# A nanobody interface on a GSP17M-like domain from Dyadobacter

The target was the general stress protein 17M-like domain-containing protein from Dyadobacter, possibly one domain of a longer chain, and the binder was a nanobody.

Target sequence: METSTPKKISTMTGVFATREDAENAYKTLIGLGYEAEEITLIMSEETCGKLYHHSGSDFYTDNLKHHRKKLQVTRISDALDVYGRFVAIPGLALVVVGKLNEGGLRAMSSSVMSDDYAEYFKRRIQDGEILIDFGLHTPKEQKLLLGLWEDYGGMPLVRRVTNAA

Starting nanobody sequence: QVQLQESGGGSVQPGGSLTLSCAASGYTGILAAMGWFRQAPGKENEGVAAIYIGIDRITYADSVKGRFTISRDNAKDTVYLRMNSLKPEDTAIYYCASLFFDLETKEFYTYWGQGTQVTVSS

The predicted pose of the binder on its target:
């Protein structure tokens, strides 16, 4: 429990059954001005291989900070190339996309490692769905994003969580 | 039907100041962002400054940070670019741009103004 951190934030988490729906959801965030490093994606290693042609070995050495030249990141495939990371948890090999210190650890702890939601999110990810998580900047856009992500089939979940990252 | 009306361009000497304005009208949907791009002769379009309205984020090109200020009239769909300490390198056609999200098509569309010339020369 991150009780030593003084601030809770509102997050939105969705899981998307197809690459197209996940890309639409991601595009919406980019178009509204979110930066790629503050958006976290989680998918199984198998899904990443099938949809994006990446394997876990492409990410094994990403355990150090790397100062690559910034690329324009507007699609999930761009984000995978820049921010993709292999993560293993009991029973599940994952690819996590995004910066861990910007929101990745928060996304993991509130989804696949959540006391309340881990079974739900793990099952959807194992079935080939793509999880997207981000912190809401303002409440002004929450209704719009909820409606859009529902239309993309993402089953969006809004929660207040402790920001460990 | 979307219209962007720009004003404020002109000629100034180095070190001078100009303020550009841009008003958006005739749209439906969500105004996601407004900003300014510029194109100098023989060069590519360059983003200068932008406001992302829903998340209250402002961005600037590195070349103009500290000299240019973008602002928005909270009651209107109008943005301003205050350009101080102008240099000959700032000479360009400046284009207002707006990013709209269409609730029916669920797509983003960018609309551009006609452009206004800014010339900085002795």
């Amino acid at each position: 429990m991150e009780t030593s951190t003084p601030k809770k934030i509102s997050t939105m988490t969705g899981v998307f059954a197809t690459r197209e729906d996940a890309e639409n959801a991601y595009k919406t965030l980019i178009g509204l001005g979110y930066e790629a490093e503050e958006i976290t994606l989680i998918m199984s290693e198998e899904t990443c291989g099938k949809l994006y042609h990446h394997s876990g070995s492409d990410f094994y050495t990403d355990n150090l900070k790397h100062h690559r030249k910034k690329l324009q990141v507007t699609r999930i495939s761009d984000a995978l190339d820049v921010y993709g990371r292999f993560v293993a948890i009991p029973g599940l090999a994952l690819v996590v996309v995004g910066k861990l210190n910007e929101g990745g650890l928060r996304a993991m702890s509130s989804s696949v490692m959540s006391d309340d939601y881990a079974e739900y999110f793990k099952r959807r990810i194992q079935d080939g769905e793509i999880l997207i998580d981000f912190g809401l900047h303002t409440p002004k856009e929450q209704k719009l994003l909820l409606g859009l992500w529902e239309d993309y089939g993402g089953m969006p979940l809004v929660r207040r969580v402790t920001n460990a990252a | 039907q979307v219209q962007l009306q720009e004003s404020g361009g002109g000629s100034v000497q180095p070190g001078g100041s100009l303020t550009l304005s841009c008003a958006a009208s005739g749209y439906t949907g969500i105004l996601a962002a407004m900003g300014w791009f510029r194109q100098a002769p023989g060069k590519e379009n360059e983003g200068v400054a932008a406001i992302y309205i829903g998340i209250d984020r402002i961005t600037y090109a590195d070349s103009v940070k500290g000299r240019f200020t973008i602002s928005r009239d909270n009651a209107k769909d109008t943005v301003y670019l205050r350009m101080n300490s102008l240099k000959p390198e700032d000479t360009a056609i400046y284009y207002c741009a707006s990013l709209f999200f269409d609730l029916e098509t669920k797509e983003f569309y960018t609309y551009w103004g006609q452009g206004t010339q800014v010339t900085v020369s002795s």

Residues were numbered sequentially along each chain as shown. Every effect reported here rests on how a structure prediction model rated the modelled complex; neither structures nor outcomes were measured.

## The site and the starting contacts

The site comprised two helical stretches of the target and the loops beside them. One ran from Lys27 to Leu32 and continued into the loop residues Gly33, Tyr34 and Glu35. The other began with the loop residues His137 and Thr138 and continued through the helical residues Lys140, Glu141, Leu144, Leu148, Asp151 and Tyr152. The surface therefore offered leucines interspersed with charges of both signs.

In the starting model, CDR2 of the binder supplied Tyr52, Gly54, Ile55, Asp56 and Arg57, which lay mainly against the target's Leu32 to Glu35 segment and the start of the second helix. CDR3 supplied Leu99, Phe101, Lys106, Glu107 and Phe108, which reached both helices. Ile30 of CDR1 lay against target Leu144.

## CDR2 beside Lys140, Leu32 and Glu35

Trial 1 introduced the mutation D56W. Asp56 of the binder had formed a salt bridge with target Lys140. With D56W in place, the binder was predicted to underperform the running best, and the mutation was set aside. The model gave no reliable placement for Trp56. The likely reason is that tryptophan, though large, carries no negative charge to pair with the lysine.

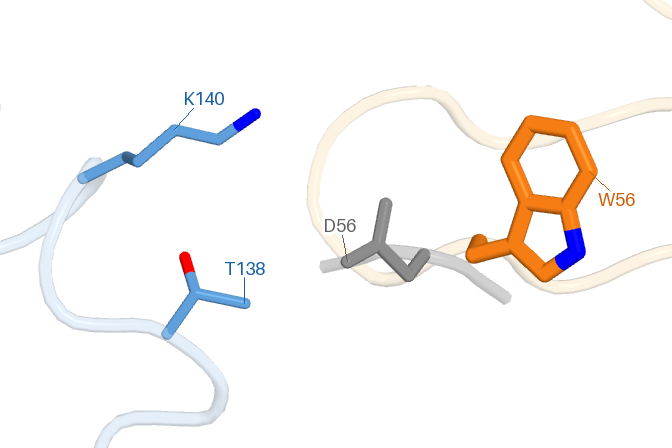
Close-up of D56W, with the old side chain in gray, the new one in orange and target residues Thr138 and Lys140 in blue. These views use one predicted model apiece and draw its polar contacts as dashes; the text follows the consensus of the predictions, so the two can differ.

Trial 2 tested D56S at the same position, again replacing the aspartate paired with target Lys140. In the event of D56S, affinity for the target would probably decrease, according to the prediction, so Asp56 was retained. Ser56 had no dependable modelled position. Serine is small and polar but uncharged, so the loss of the salt bridge again offers a plausible explanation.

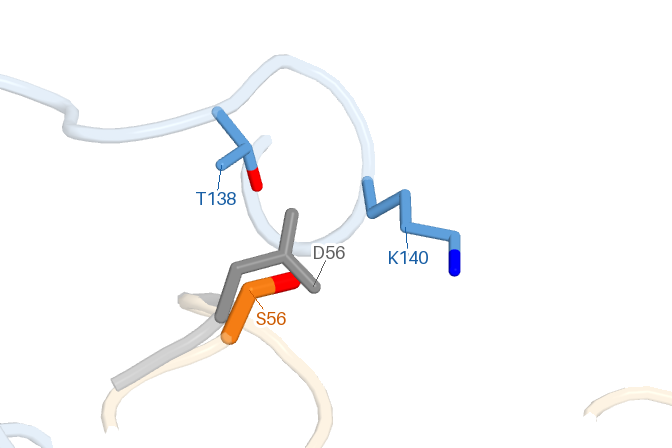
Close-up of D56S with target residues Thr138 and Lys140.

Trial 3 turned to Tyr52 with the mutation Y52T. The tyrosine had rested against Leu32 and Gly33 of the target. Logged Y52T; predicted affinity for the target: worsened. The running best was unchanged. No contacts could be assigned to Thr52 with confidence, but threonine is much smaller and lacks an aromatic ring, which probably left less surface to cover the leucine.

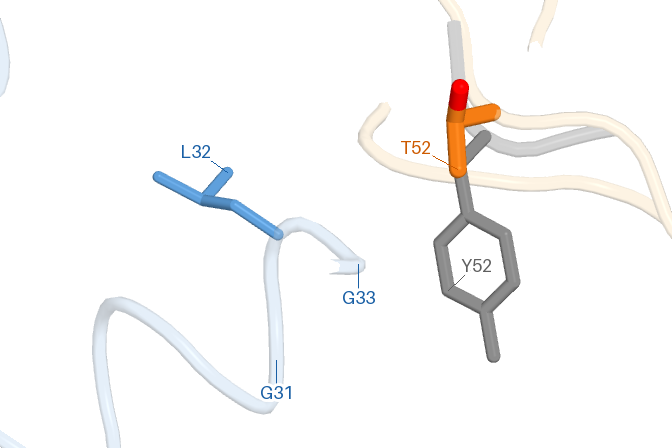
Close-up of Y52T, laid onto the earlier design's pose, with target residues Gly31, Leu32 and Gly33.

Trial 4 placed a long, positively charged side chain at the same point, Y52R, in place of the tyrosine against target Leu32 and Gly33. When Y52R was introduced, the complex with the target was predicted to be weaker, and the mutation was not kept. The placement of Arg52 was uncertain. A charged group is probably a poor substitute for an aromatic one beside a leucine.

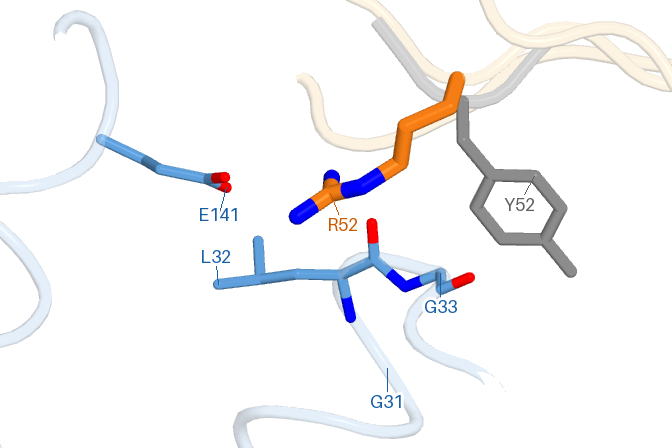
Close-up of Y52R, laid onto the earlier design's pose, with target residues Gly31, Leu32, Gly33 and Glu141.

Trial 5 made the conservative mutation R57K. Arg57 had formed a salt bridge with target Glu35, packed against that same residue, and hydrogen-bonded through its side chain to the backbone of target Gly33. With R57K in place, the binder was predicted to outperform the running best, and Lys57 was carried forward. The lysine kept both the salt bridge and the hydrogen bond, although the packing on Glu35 was no longer listed. Retention of the positive charge fits the result, but the contacts do not show why lysine should surpass arginine.

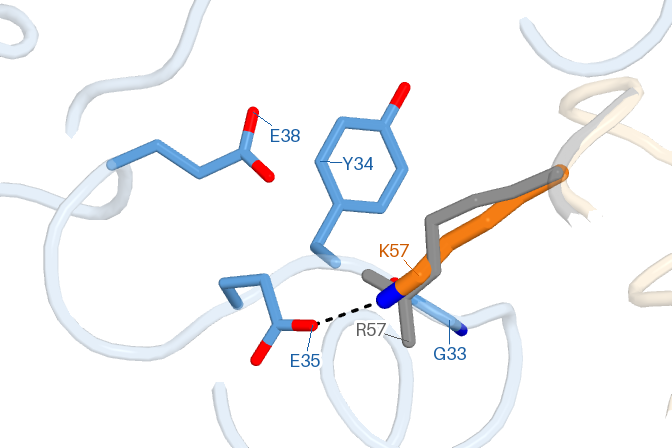
Close-up of R57K with target residues Gly33, Tyr34, Glu35 and Glu38.

## CDR1, CDR3 and the hydrophobic surface

Trial 6 moved to CDR1 with the mutation A32V. The binder's Ala32 had made only marginal contact with target Gly31 and Leu32. In the event of A32V, affinity for the target would probably decrease sharply, by the model's estimate, and the alanine was kept. Val32 could not be placed reliably. Valine is bulkier than alanine, so crowding at a close approach is a possible cause, though the slight original contact does not by itself account for so large an effect.

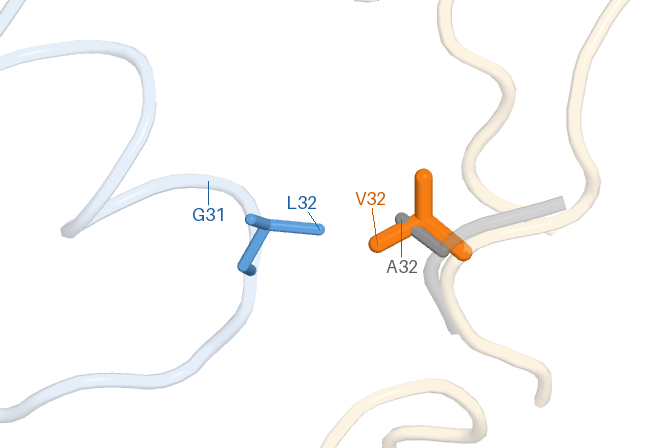
Close-up of A32V with target residues Gly31 and Leu32.

Trial 7 examined CDR3 through F108I. Phe108 had packed against Thr28 and Gly31 on the first helix of the target. Logged F108I; predicted affinity for the target: much worsened. Phe108 stayed in the running best. The model offered no trustworthy contacts for Ile108. Isoleucine is hydrophobic but not aromatic, which suggests that the flat ring mattered here beyond its hydrophobic character.

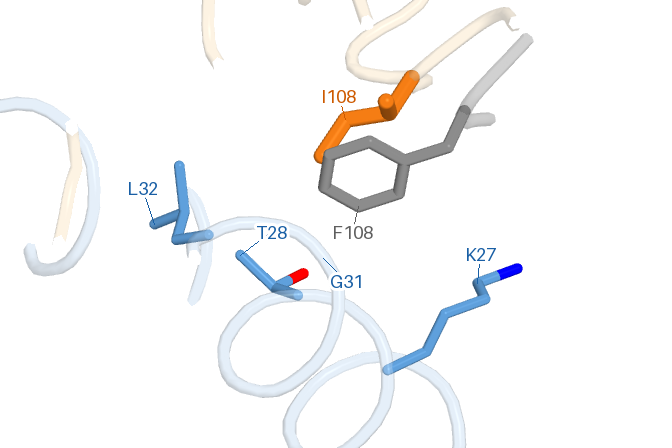
Close-up of F108I, laid onto the earlier design's pose, with target residues Lys27, Thr28, Gly31 and Leu32.

Trial 8 returned to CDR2 with I55N. Ile55 had been in contact with Gly33, Tyr34 and His137, all loop residues of the target. When I55N was introduced, the complex with the target was predicted to be far weaker, and the mutation was dropped. Asn55 had no well-defined place in the model. Exchanging a hydrophobic side chain for a polar one probably removed favorable burial at this point.

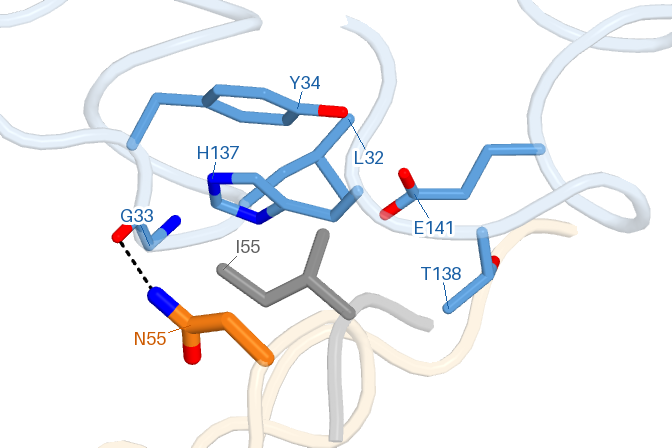
Close-up of I55N with target residues Leu32, Gly33, Tyr34, His137, Thr138 and Glu141.

Trial 9 revisited the phenylalanine over target Thr28 and Gly31, this time with F108Q. With F108Q in place, the binder was predicted to underperform the running best by a wide margin, and Phe108 was again retained. Gln108 was not confidently positioned. Glutamine is polar and, like the isoleucine tried earlier, has no aromatic ring, so the same inference applies.

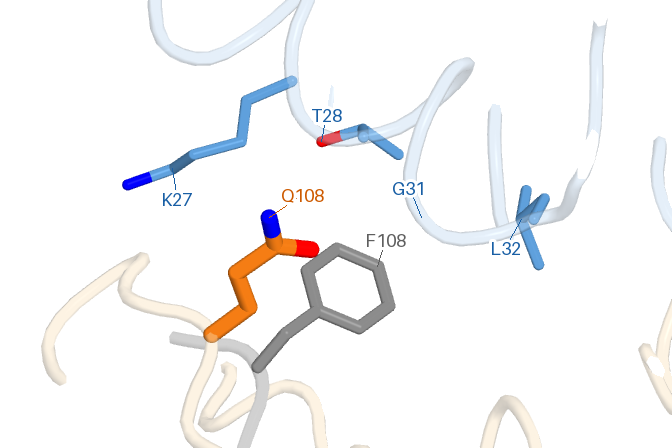
Close-up of F108Q with target residues Lys27, Thr28, Gly31 and Leu32.

Trial 10 tested L103V, also in CDR3. Leu103 had made only a slight contact with target Leu144. In the event of L103V, affinity for the target would probably stay put, according to the prediction; the mutation was not carried forward. Val103 showed no lasting contact with the target. Since the leucine had contributed so little contact, its shortening probably had little to disturb.

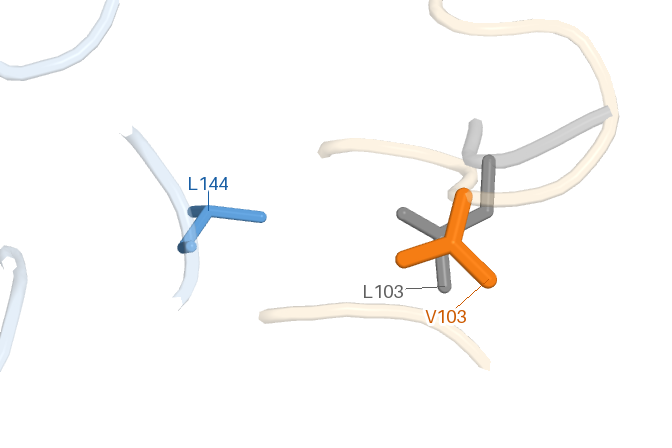
Close-up of L103V with target residue Leu144.

## The Glu35 contact and the far end of the second helix

Trial 11 replaced the newly adopted lysine by the mutation K57Y. Lys57 had paired with target Glu35 and hydrogen-bonded to the backbone of target Gly33. Logged K57Y; predicted affinity for the target: much worsened. Lys57 was kept. Tyr57 received no secure placement. Tyrosine can form hydrogen bonds but carries no positive charge, so the glutamate was probably left without its partner.

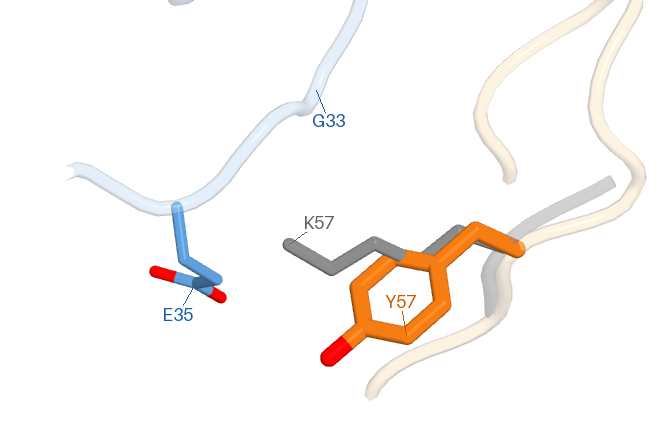
Close-up of K57Y, laid onto the earlier design's pose, with target residues Gly33 and Glu35.

Trial 12 made the mutation F101I in CDR3, where Phe101 had packed against target Leu148. When F101I was introduced, the complex with the target was predicted to be far weaker, and the phenylalanine remained. The contacts of Ile101 could not be resolved with confidence. Loss of the larger aromatic surface against the leucine is the probable reason.

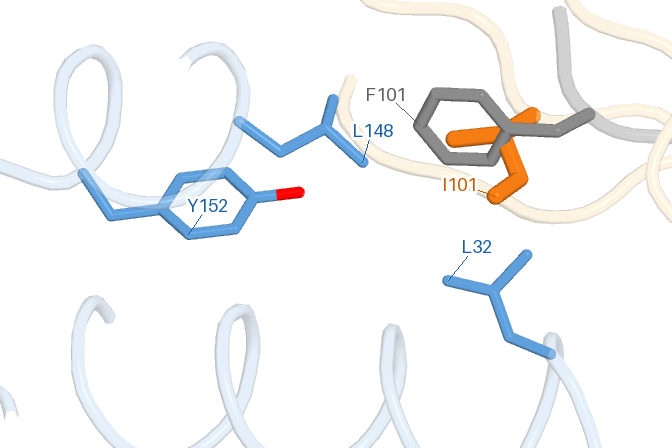
Close-up of F101I with target residues Leu32, Leu148 and Tyr152.

Trial 13 cut the side chain at position 57 back to a methyl group with K57A, again removing the partner of target Glu35 and the hydrogen bond to Gly33. With K57A in place, the binder was predicted to underperform the running best by a large margin, and the mutation was rejected. Ala57 had no firm modelled position. Alanine can provide neither the charge nor the side-chain hydrogen bond, which is consistent with the result for tyrosine.

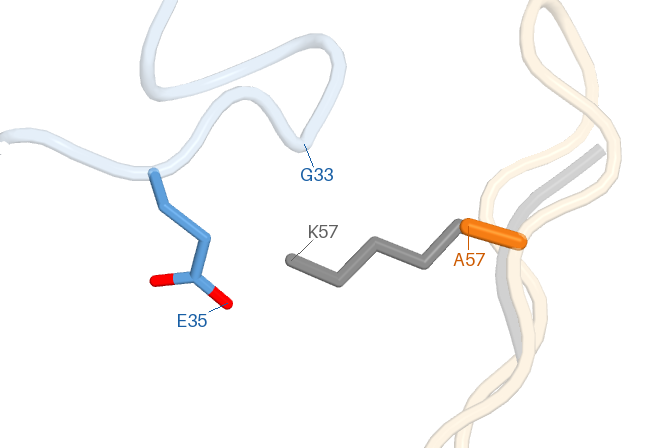
Close-up of K57A, laid onto the earlier design's pose, with target residues Gly33 and Glu35.

Trial 14 reversed a charge in CDR3 with K106D. Lys106 had formed a salt bridge with target Asp151 and packed against target Leu148. In the event of K106D, affinity for the target would probably fall steeply, by the model's estimate, and Lys106 was retained. No reliable arrangement was found for Asp106. Its negative charge would be expected to repel Asp151 where the lysine had attracted it.

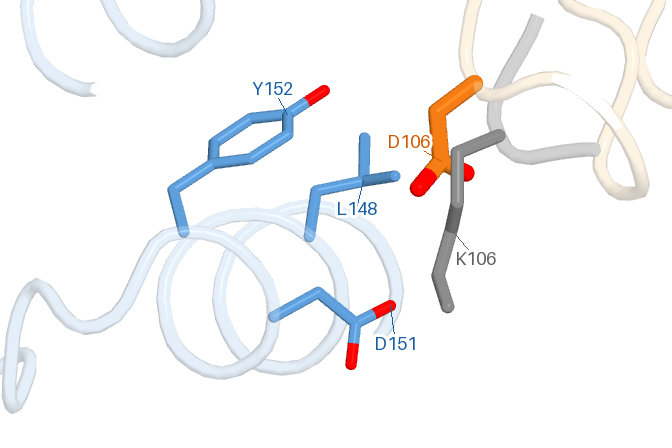
Close-up of K106D with target residues Leu148, Asp151 and Tyr152.

## CDR2 over Leu32 and CDR3 over Leu148

Trial 15 tested the closest relative of tyrosine, Y52F, at the position lying against target Leu32 and Gly33. Logged Y52F; predicted affinity for the target: much worsened. Tyr52 was kept. Phe52 could not be positioned with confidence. The mutation preserved the ring and removed only the hydroxyl, so the ring alone appears insufficient; the listed contacts do not show what the hydroxyl contributed.

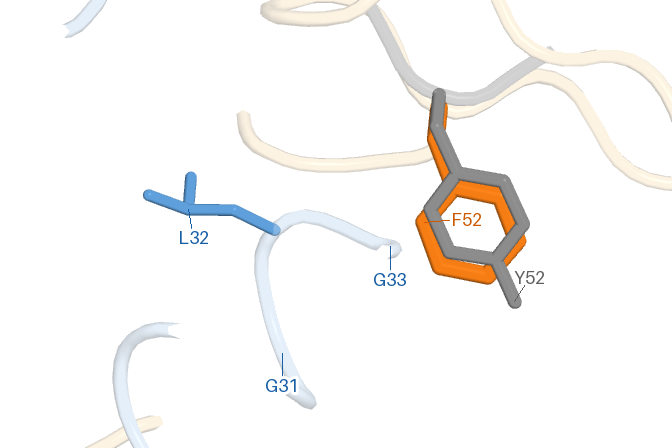
Close-up of Y52F with target residues Gly31, Leu32 and Gly33.

Trial 16 made another substitution for the partner of target Lys140, D56T. When D56T was introduced, the complex with the target was predicted to be weaker, and Asp56 stayed. Thr56 was left without a dependable placement. As with tryptophan and serine, the negative charge was absent, which remains the simplest explanation.

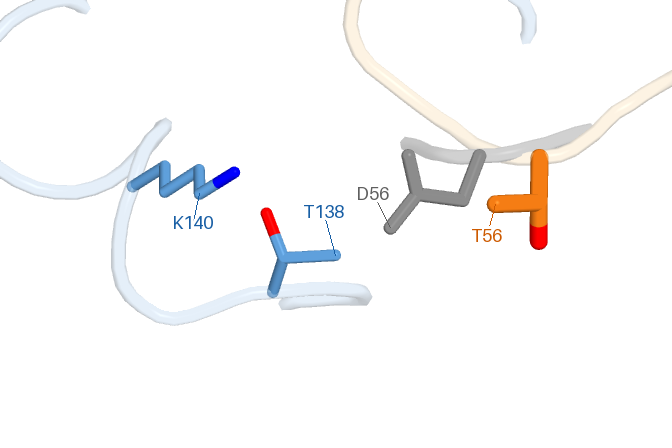
Close-up of D56T with target residues Thr138 and Lys140.

Trial 17 introduced G54V. Gly54 had no side chain to offer, and its contact was a hydrogen bond from its backbone to target Thr138. With G54V in place, the binder was predicted to outperform the running best by a wide margin, and Val54 was carried forward. The valine packed against Leu32 and Glu141 of the target, while the hydrogen bond to Thr138 was no longer listed. Neighboring Ile55 also gained contact with Leu32 and Glu141, and Asp56 gained packing on Lys140. The added hydrophobic side chain probably filled space between the two target helices more fully.

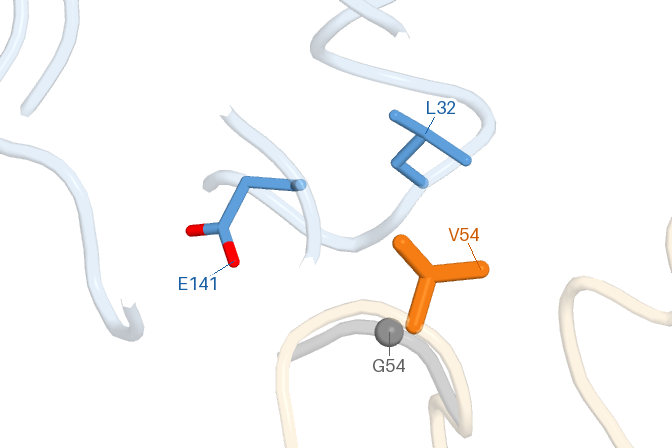
Close-up of G54V with target residues Leu32 and Glu141.

Trial 18 repeated F101I, now in the presence of Val54 and Lys57; Phe101 still packed against target Leu148. In the event of F101I, affinity for the target would probably decrease greatly, according to the prediction, and Phe101 was kept. This time Ile101 was placed, but it only grazed target Leu32 and Leu144. Elsewhere, Asp56 lost its packing on target Thr138 and Lys140, and Glu107 lost its salt bridge with target Lys27. The smaller, non-aromatic side chain probably could not replace the phenylalanine's contact with Leu148.

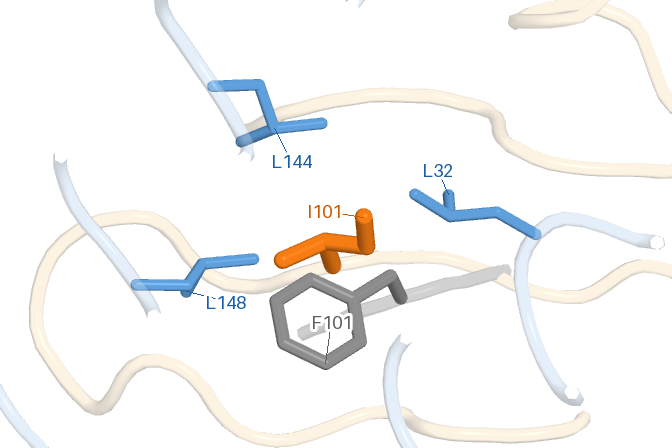
Close-up of F101I with target residues Leu32, Leu144 and Leu148.

## The final interface and what the target favors

The overall best was the starting nanobody carrying G54V/R57K, predicted to bind far better than the start.

Final nanobody sequence: QVQLQESGGGSVQPGGSLTLSCAASGYTGILAAMGWFRQAPGKENEGVAAIYIVIDKITYADSVKGRFTISRDNAKDTVYLRMNSLKPEDTAIYYCASLFFDLETKEFYTYWGQGTQVTVSS

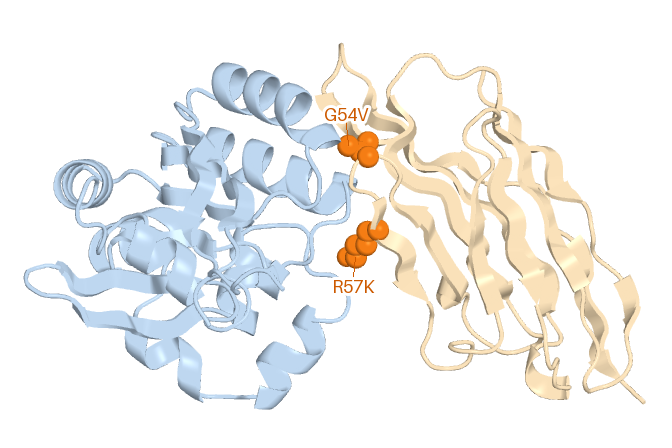
The whole final complex, with the target in pale blue, the binder in pale orange and the side chains that differ from the start as orange spheres.

The predictions favor a binder that covers the target's leucines and answers its charges together. In CDR2, position 54 favored valine over glycine beside Leu32 and Glu141, and position 55 favored a hydrophobic isoleucine over asparagine. Position 52 favored tyrosine specifically: threonine, arginine and even phenylalanine were all predicted to be worse.

The charged positions were equally selective. Position 56 favored aspartate opposite Lys140, and three uncharged replacements fell short. Position 57 favored a positive charge opposite Glu35, with lysine ahead of arginine for reasons the contacts leave open. In CDR3, position 106 favored lysine opposite Asp151, although only a charge reversal was tested there.

Positions 101 and 108 favored phenylalanine, against Leu148 and the Thr28 to Leu32 stretch respectively; isoleucine failed at both in the predictions, as did glutamine at 108. Ile30, Leu99 and Glu107 also made contacts in the final model, but they were never varied, so their importance remains untested.

What the predictions advise against is removing a charge that faces an opposite one, placing a like charge near Asp151, trimming the CDR3 aromatics, or adding bulk at Ala32. Position 103 appeared more tolerant, at least of valine. Whether any of these designs binds in reality remains unknown.